Binder edits against a putative gamma-glutamylcyclotransferase

The target was a putative gamma-glutamylcyclotransferase from an Acidobacteriota bacterium, possibly one domain of it: MHVFTYGTLMEPAVMEVVTGRRFVSRPAVLRGYARFRIRGAVYPGIIATPGAVTEGAVYRDVDAVSAARLDTFEGETYDRVGLGIEVDAGSSASPPVRAEVYVITPSQRSRLSSDAWDPEQFRRQHLGAYLQRCAG

The starting design was a 77-residue minibinder: MTESERRWKQLIRRKQKYDLARARRELRRLEAAGRGDSARGRRVARSIARLERLIAASPVPNEPKINYDEEEAGLAA

Structure prediction before any mutation:
């Protein structure tokens, strides 16, 4: 399966720690979803939002074992949903690609704040400590 | 078991403990608001019980001491 990531898993080191494998990613865009901070967490959620755009990264050809690890890692907070994404949208026009996306569940939506989640801020300010929590 | 499988089990244990700490904080908030027996309160209590069972079924000796209640701690997405 292809997996579109918009949060901590955009970082290759995080994806590798979770799956135990290295995947190559490419820039991708998900239209119709907005990305917000989750209160009390360094990781985000997305919610269907007409007109919004979320920039992220797609990992291609994620194997069944890696997919099962991702599902377990994401737990009860997210549902895995098949959606259309645009790969390399800034380079040239391409047909939409189907990818799996982890979207916050209805029961967890109350945890979303109104603040946008910033991937660069996560990388600068949180990634080091986050990887330590993943790896021990 | 492989090193990859060992690291995976350790990661999931840490995530379970972070999730458990968060769920316990939420239940305490709901109880303080008189909502412990609400539908949400019962759902949170079930999640706590499930996490406690998962953690108890797979003990990990000599775990490092970690503050699972640390603000903005936790692992996901």
């Amino acid at each position: 399966m292809h997996v579109f990531t918009y949060g901590t898993l955009m970082e290759p080191a995080v994806m590798e720690v979770v799956t135990g494998r290295r995947f190559v990613s490419r820039p991708a865009v998900l239209r119709g979803y907005a990305r917000f901070r989750i209160r009390g967490a360094v990781y985000p959620g997305i919610i269907a939002t007409p007109g919004a755009v979320t920039e992220g990264a797609v990992y291609r050809d994620v194997d069944a074992v890696s997919a099962a690890r991702l599902d377990t890692f994401e737990g009860e907070t997210y549902d895995r949903v098949g959606l259309g994404i645009e790969v390399d949208a800034g380079s040239s026009a391409s047909p939409p690609v189907r990818a799996e996306v982890y979207v916050i569940t209805p029961s967890q939506r109350s945890r979303l704040s109104s603040d946008a989640w910033d991937p660069e801020q996560f990388r600068r300010q949180h990634l080091g400590a986050y990887l330590q929590r993943c790896a021990g | 078991m492989t090193e990859s499988e060992r690291r995976w089990k350790q990661l999931i244990r840490r995530k379970q403990k972070y999730d458990l700490a968060r769920a316990r904080r939420e239940l305490r908030r709901l109880e303080a608001a008189g909502r412990g027996d609400s539908a949400r309160g019962r759902r949170v209590a079930r999640s706590i019980a499930r996490l406690e069972r998962l953690i108890a079924a797979s003990p990990v000796p000599n775990e490092p001491k970690i503050n699972y209640d640390e603000e903005e701690a936790g692992l996901a997405a």

Every structure and effect described here was computed, and none rests on a binding measurement.

The binder's first helix lay against the target's helical Arg69, Thr72 and Phe73 and reached Arg133 and Cys134. Its second helix supplied Arg50 for a salt bridge to target Glu76. Its tail, ending in Leu75, Ala76 and Ala77, passed the target's loop from Gly40 to Tyr43 and finished beside target Thr8, Tyr78 and Tyr130. Each mutant was compared with the baseline, the best design so far, and all edited positions are the binder's.

The first mutant had glutamine in place of Arg22, aspartate in place of Glu72, isoleucine in place of Leu75 and valine in place of Ala76. It ranked far worse, with no reliable binding pose. Leu75 and Ala76 had nestled against target aromatic rings, so branching next to the backbone may have fitted poorly, although no single edit could be blamed.

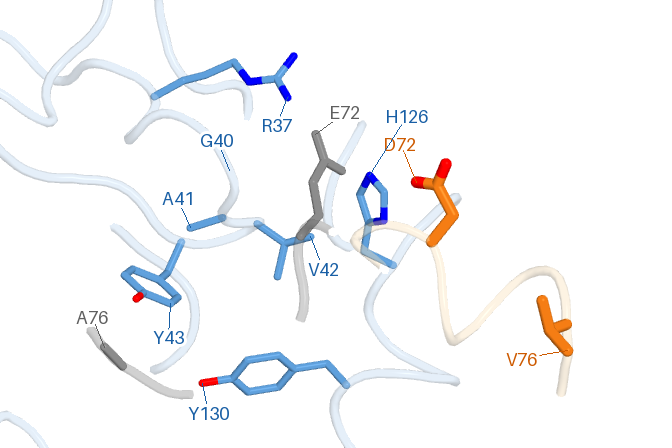
Valine in place of Ala76 and aspartate in place of Glu72, overlaid on the baseline pose near target Arg37, Tyr43 and Tyr130, with old side chains gray, new ones orange and target residues blue. In every panel, a dashed line is a polar contact in that particular model; a bond that most other predictions lack is treated as absent in the text.

With serine in place of Ile12, lysine in place of Arg50 and phenylalanine in place of Leu75, the modelled interface deteriorated. Lysine kept the salt bridge, and phenylalanine kept leucine's partners, target Phe73, Tyr130, Arg133 and Cys134. The small serine, however, only grazed target Thr72, where isoleucine had packed. That gap and lost contacts elsewhere, including Ser4's hydrogen bond to target Arg69, may explain the decline.

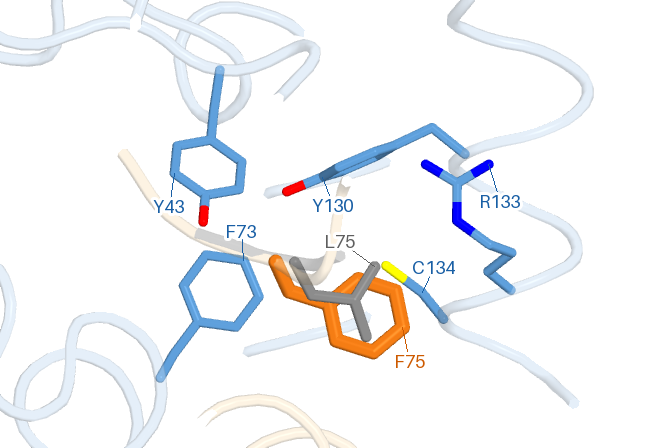
Phenylalanine in place of Leu75, with target Phe73, Tyr130, Arg133 and Cys134.

Glutamine in place of both Trp8 and Arg14, with tryptophan in place of Ala77, came out far behind in the prediction. No convincing pose emerged. The edits removed a ring from target Arg69 and Thr72 and added great bulk where Ala77 had hydrogen-bonded through its backbone to target Thr8, Leu9 and Glu74. Either change could have unseated the binder.

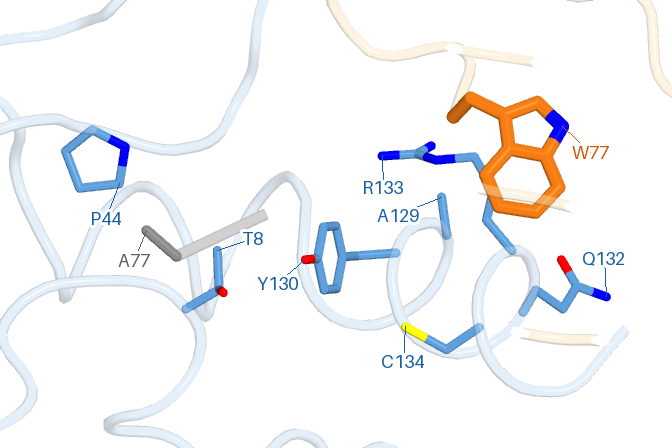
Tryptophan in place of Ala77, overlaid on the baseline pose near target Thr8, Pro44 and Tyr130.

Phenylalanine in place of Arg40 and lysine in place of Glu72 left the ranking about level, and the baseline stayed. Position 40, in the second helix, only brushed the target before and after. Lysine replaced a salt bridge to target Arg37 with a like-charge pairing but kept the backbone hydrogen bond to target Gly40, suggesting that the bridge mattered little.

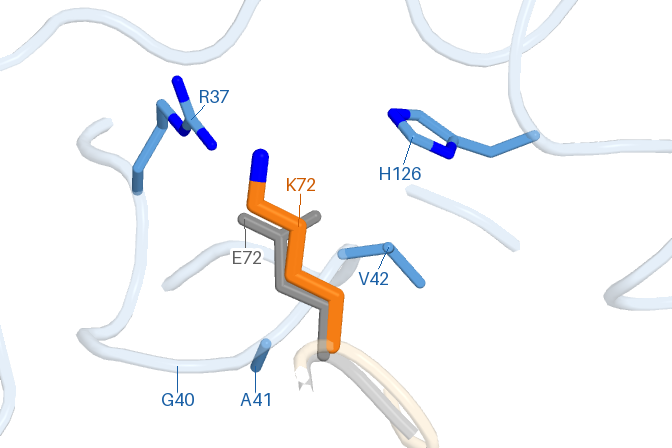
Lysine in place of Glu72, with target Arg37, Gly40, Ala41 and Val42.

The next mutant, with threonine in place of Glu5, arginine in place of Lys15 and glutamine in place of Leu75, ranked much worse and could not be placed confidently. Glu5 had hardly met the target, but Lys15 and Leu75 had both packed on target Phe73, with Lys15 also bonding to its backbone. A broader cation and a polar amide may have suited that patch poorly.

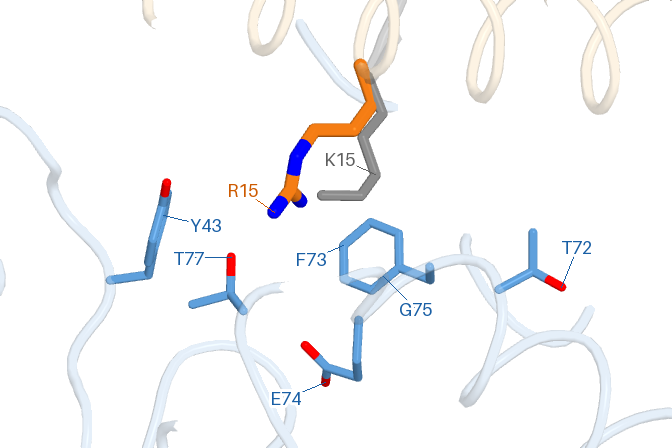
Arginine in place of Lys15, overlaid on the baseline pose near target Thr72, Phe73 and Glu74.

Leucine in place of Tyr18, histidine in place of Arg50, isoleucine in place of Leu75 and asparagine in place of Ala76 made the modelled interface deteriorate sharply. The two tail residues kept their partners, although nearby Glu72 lost its hold on target Arg37 and Gly40. Leucine lost tyrosine's packing on target Arg133, and histidine formed no salt bridge to target Glu76. Both shorter side chains probably lacked the reach.

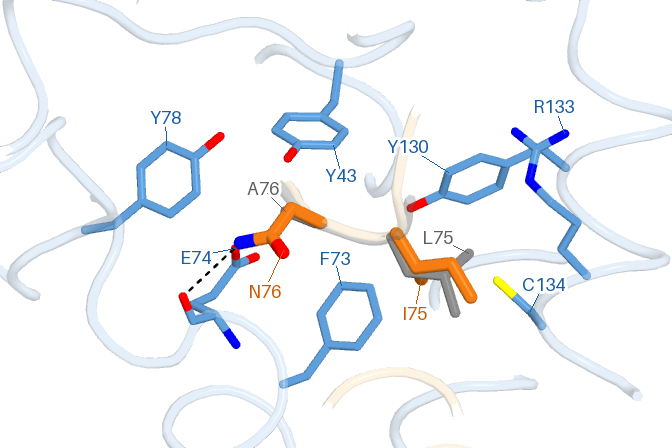
Asparagine in place of Ala76 and isoleucine in place of Leu75, with target Tyr43, Phe73, Tyr78 and Tyr130.

Asparagine in place of both Trp8 and Arg40, with serine in place of Arg14, also fell far behind in the prediction, leaving the pose uncertain. A small amide could hardly cover target Arg69 and Thr72 as tryptophan had. Arg14's packing on target Gly136 was also at stake, so the cause remained ambiguous.

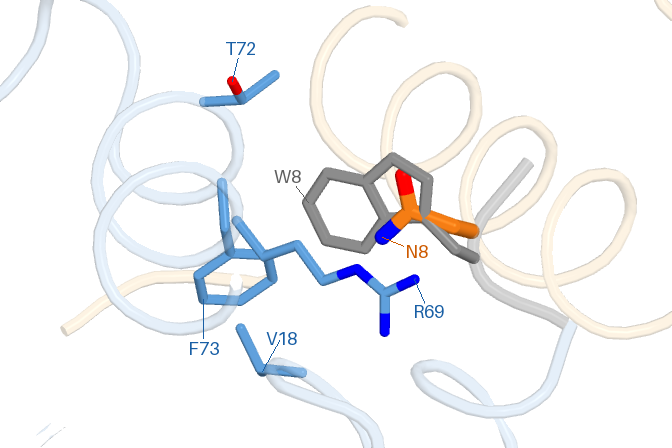
Asparagine in place of Trp8, with target Val18, Arg69, Thr72 and Phe73.

A mutant carrying glutamine in place of Arg14, phenylalanine in place of Lys15, histidine in place of Arg50 and leucine in place of Ala77 ranked far worse. It had no dependable pose. All the replaced residues had touched the target, and phenylalanine could not donate lysine's hydrogen bond to the backbone of target Phe73.

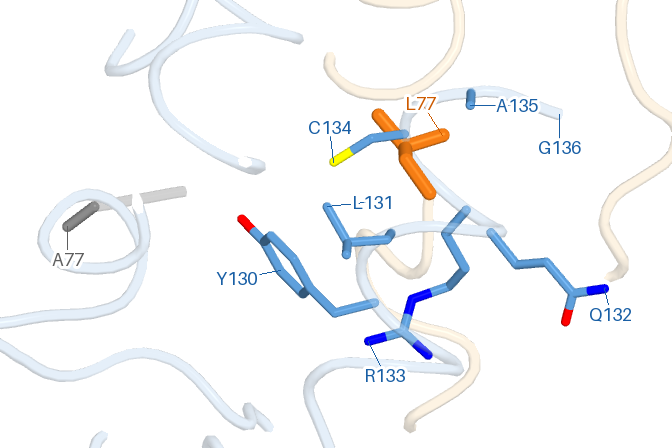
Leucine in place of Ala77, overlaid on the baseline pose near target Tyr130, Arg133 and Cys134.

The modelled interface deteriorated greatly with isoleucine in place of both Leu11 and Arg14 and methionine in place of Ala76. Position 11 shifted from target Val18 to Val17, and position 14 lost steady contact. Methionine reached further, to target Glu74 and Thr77, but lost the backbone hydrogen bond to target Tyr130, as though its bulk had displaced the tail.

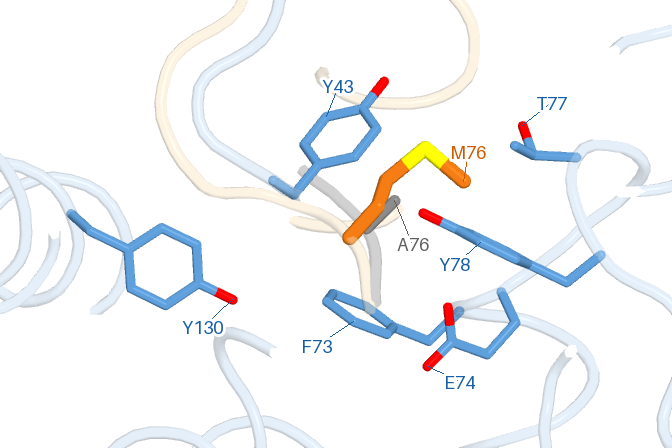
Methionine in place of Ala76, with target Tyr43, Glu74, Thr77, Tyr78 and Tyr130.

Phenylalanine in place of Trp8, alanine in place of Arg28 and aspartate in place of Glu72 came out ahead in the prediction and became the baseline. The smaller ring still packed on target Arg69 and Thr72, while position 28 stayed clear of the target. Aspartate gave up the Arg37 salt bridge, kept the Gly40 bond and added a hydrogen bond to the backbone of target Ala41. The shorter acid may have fitted that loop better, but its share was not isolated.

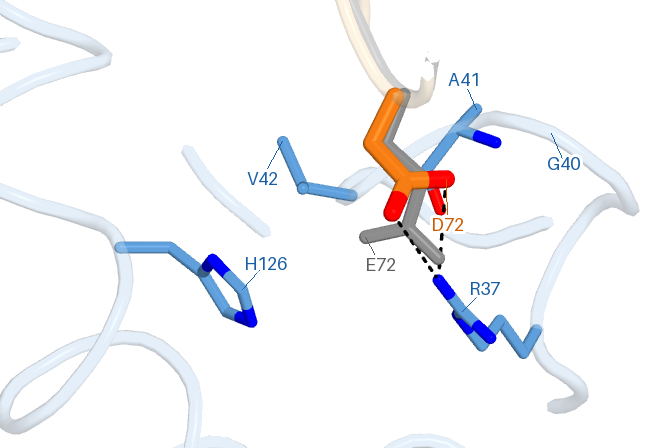
Aspartate in place of Glu72, with target Arg37, Gly40, Ala41 and Val42.

With arginine in place of Gln16 and glutamate in place of Lys65, the modelled interface improved, and both edits were kept. Arginine merely skimmed target Thr72, and loop position 65 made no lasting contact in either form. Any benefit was probably indirect: binder Lys15 gained packing on target Glu74, and binder Ser47 a hydrogen bond to target Glu76.

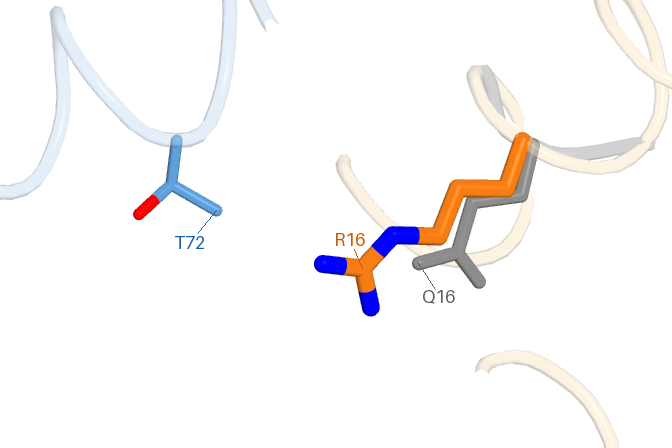
Arginine in place of Gln16, with target Thr72.

Asparagine in place of Arg50, serine in place of Leu75 and leucine in place of Ala76 ranked worse. The salt bridge to target Glu76 disappeared, and serine made only glancing contacts. The new Leu76 took over packing on target Phe73 and Tyr130 but lost alanine's backbone hydrogen bonds, which suggested that the tail had slipped.

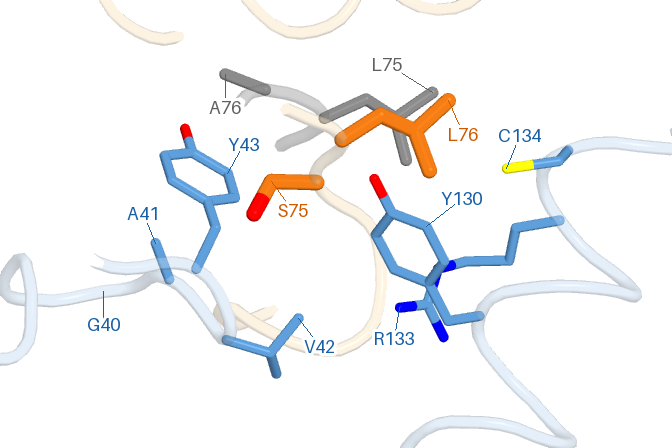
Leucine in place of Ala76 and serine in place of Leu75, with the old binder overlaid on the new pose near target Tyr43, Tyr130 and Arg133.

Arginine in place of Phe8, leucine in place of Lys15 and valine in place of Asp72 finished far behind in the prediction, without a trustworthy pose. Arginine would have brought positive charge toward target Arg69, and leucine could not replace lysine's hydrogen bond to target Phe73. Both were plausible causes.

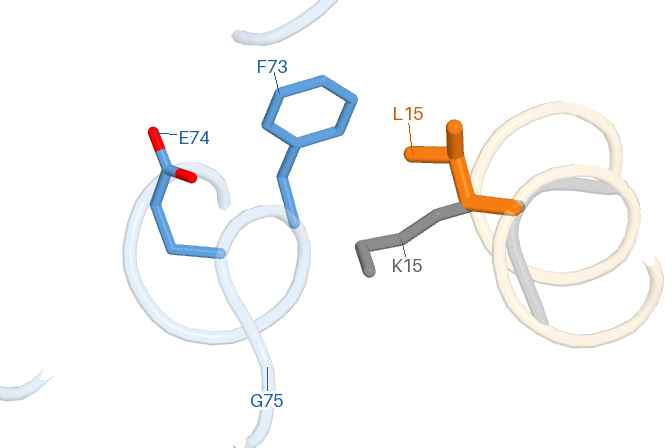
Leucine in place of Lys15, overlaid on the baseline pose near target Phe73, Glu74 and Gly75.

Glycine in place of Ser4, alanine in place of Ser47, serine in place of Arg50 and isoleucine in place of Asp72 ranked worse. The hydrogen bond to target Arg69 went, as did the second helix's hold on target Glu76. Isoleucine also lost the backbone bond to target Gly40. These scattered polar losses probably added up.

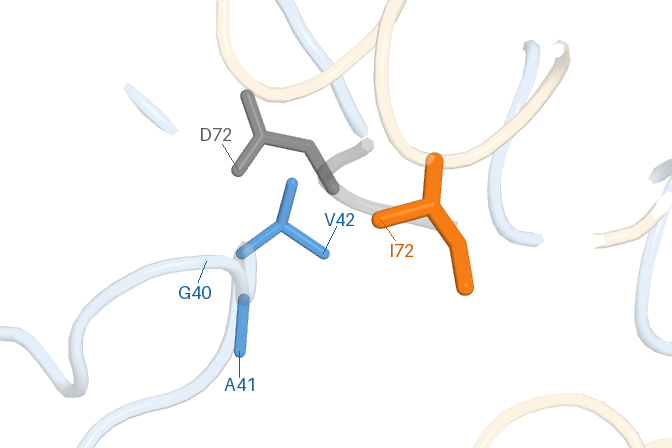
Isoleucine in place of Asp72, with target Gly40, Ala41 and Val42.

The modelled interface deteriorated with isoleucine in place of Leu11, phenylalanine in place of Arg50, tryptophan in place of Asp72 and glycine in place of Ala76. Isoleucine again missed target Val18, phenylalanine touched target Glu76 without pairing its charge, and tryptophan left target Gly40 and Val42 for Arg37. Glycine kept the backbone bonds but, lacking alanine's methyl group, no longer packed on target Tyr43 and Tyr78.

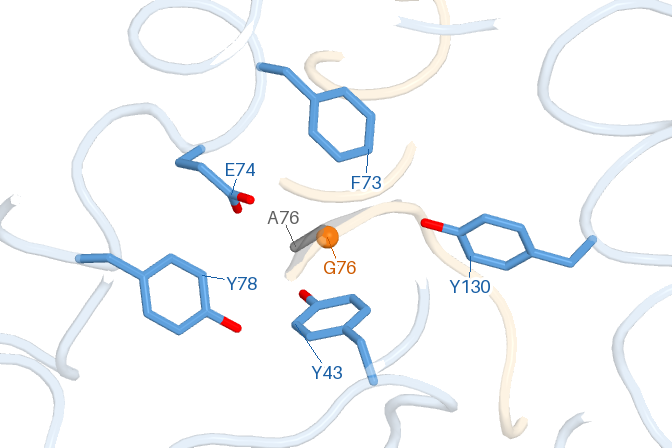
Glycine in place of Ala76, with target Tyr43, Tyr78 and Tyr130.

Isoleucine in place of Gln10, glutamate in place of Pro61, proline in place of Glu71 and glycine in place of Ala73 ranked better, giving a new baseline. None of these positions made more than a glancing contact, before or after. Binder Arg14 moved its hydrogen bond from the backbone of target Cys134 to that of Gly136, and binder Ala77 lost one to target Thr8. The contacts did not explain the gain, though proline and glycine may have helped shape the tail.

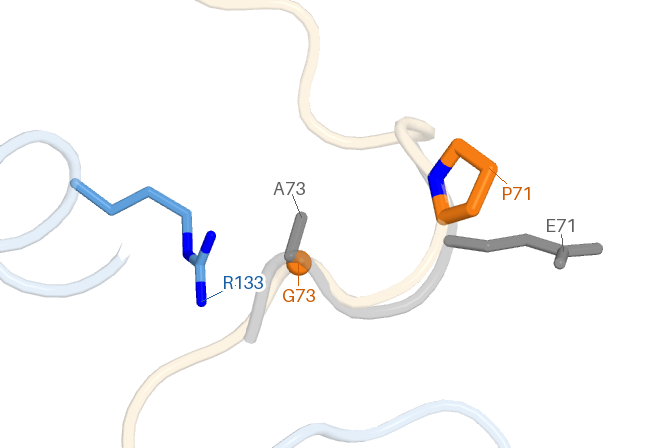
Glycine in place of Ala73 and proline in place of Glu71, with target Arg133.

Histidine in place of Phe8, alanine in place of Arg16, leucine in place of Ala76 and valine in place of Ala77 came out far behind in the prediction. Histidine bonded to the backbone of target Val18, but neither it nor Ala16 held contact with target Thr72. The enlarged tail touched more of the target while position 77 lost its backbone bonds to target Thr8 and Leu9, a likely sign of crowding.

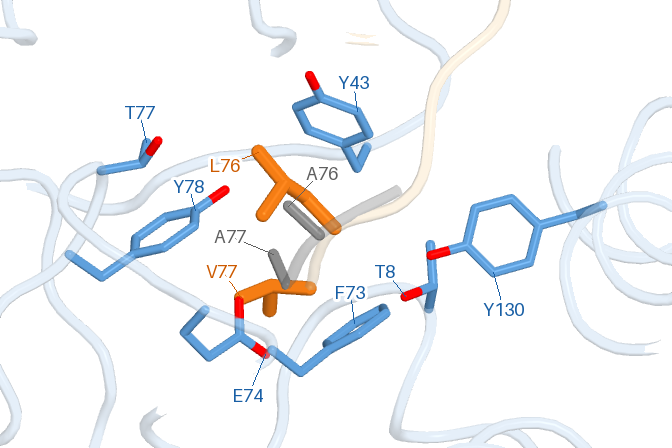
Valine in place of Ala77 and leucine in place of Ala76, with target Thr8, Tyr43, Glu74 and Tyr78.

Valine in place of Tyr18 with leucine in place of Ala76 ranked far worse. Valine lost the packing on target Arg133. Leucine kept its backbone bonds and added contacts with target Phe73 and Thr77, but binder Arg14 and Lys15 lost hydrogen bonds to the target's backbone. Either edit might have shifted the first helix.

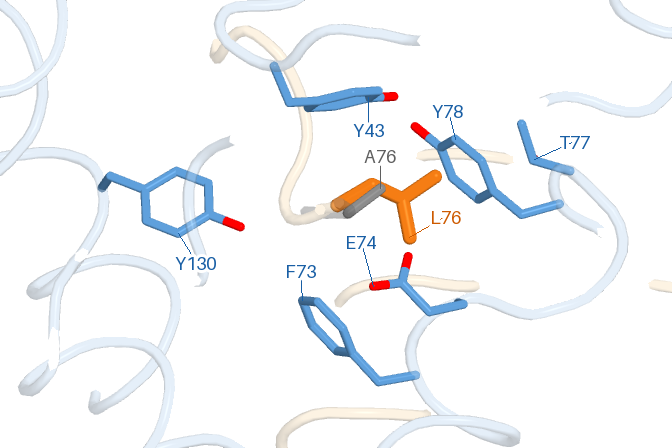
Leucine in place of Ala76, with target Tyr43, Phe73, Thr77, Tyr78 and Tyr130.

The best design overall carried Phe8, Ile10, Arg16, Ala28, Glu61, Glu65, Pro71, Asp72 and Gly73. It ranked far better than the start, with a confidently predicted interface.

Its sequence was: MTESERRFKILIRRKRKYDLARARRELARLEAAGRGDSARGRRVARSIARLERLIAASPVENEPEINYDEPDGGLAA

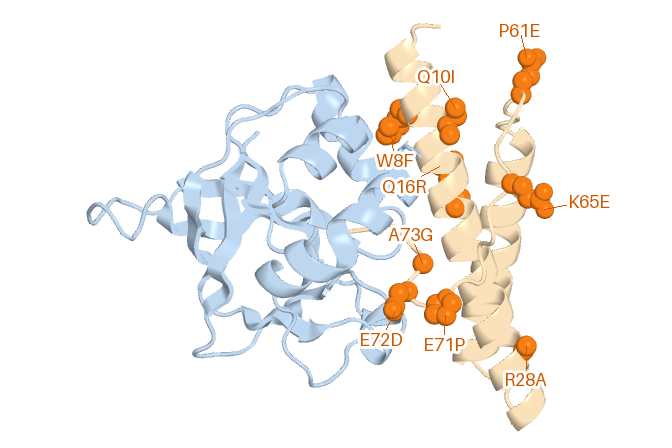
The final complex, with the target pale blue, the binder pale orange and side chains that differ from the start shown as orange spheres.

Because edits always came in groups, the lessons for single positions remain inferences. In the first helix, the predictions favored a nonpolar aromatic ring at position 8 against target Arg69 and Thr72, with Leu11 and Ile12 packing around target Phe73. They also favored Arg14 and Lys15 as long donors to the target's backbone, and Tyr18 against target Arg133. In the second helix, they favored Arg50 paired with target Glu76. Small or polar replacements at position 8 and shorter side chains at 14, 18 and 50 appeared only in mutants that ranked worse.

In the tail, the predictions favored leucine at 75, among target Phe73, Tyr130 and Cys134, followed by two alanines whose backbones could bond near target Thr8. Position 72 accepted either charge, and aspartate was retained, but hydrophobic residues there accompanied losses. Above all, the predictions argued against enlarging Ala76 or Ala77: every mutant that did so ranked worse, even when the larger side chain touched more of the target.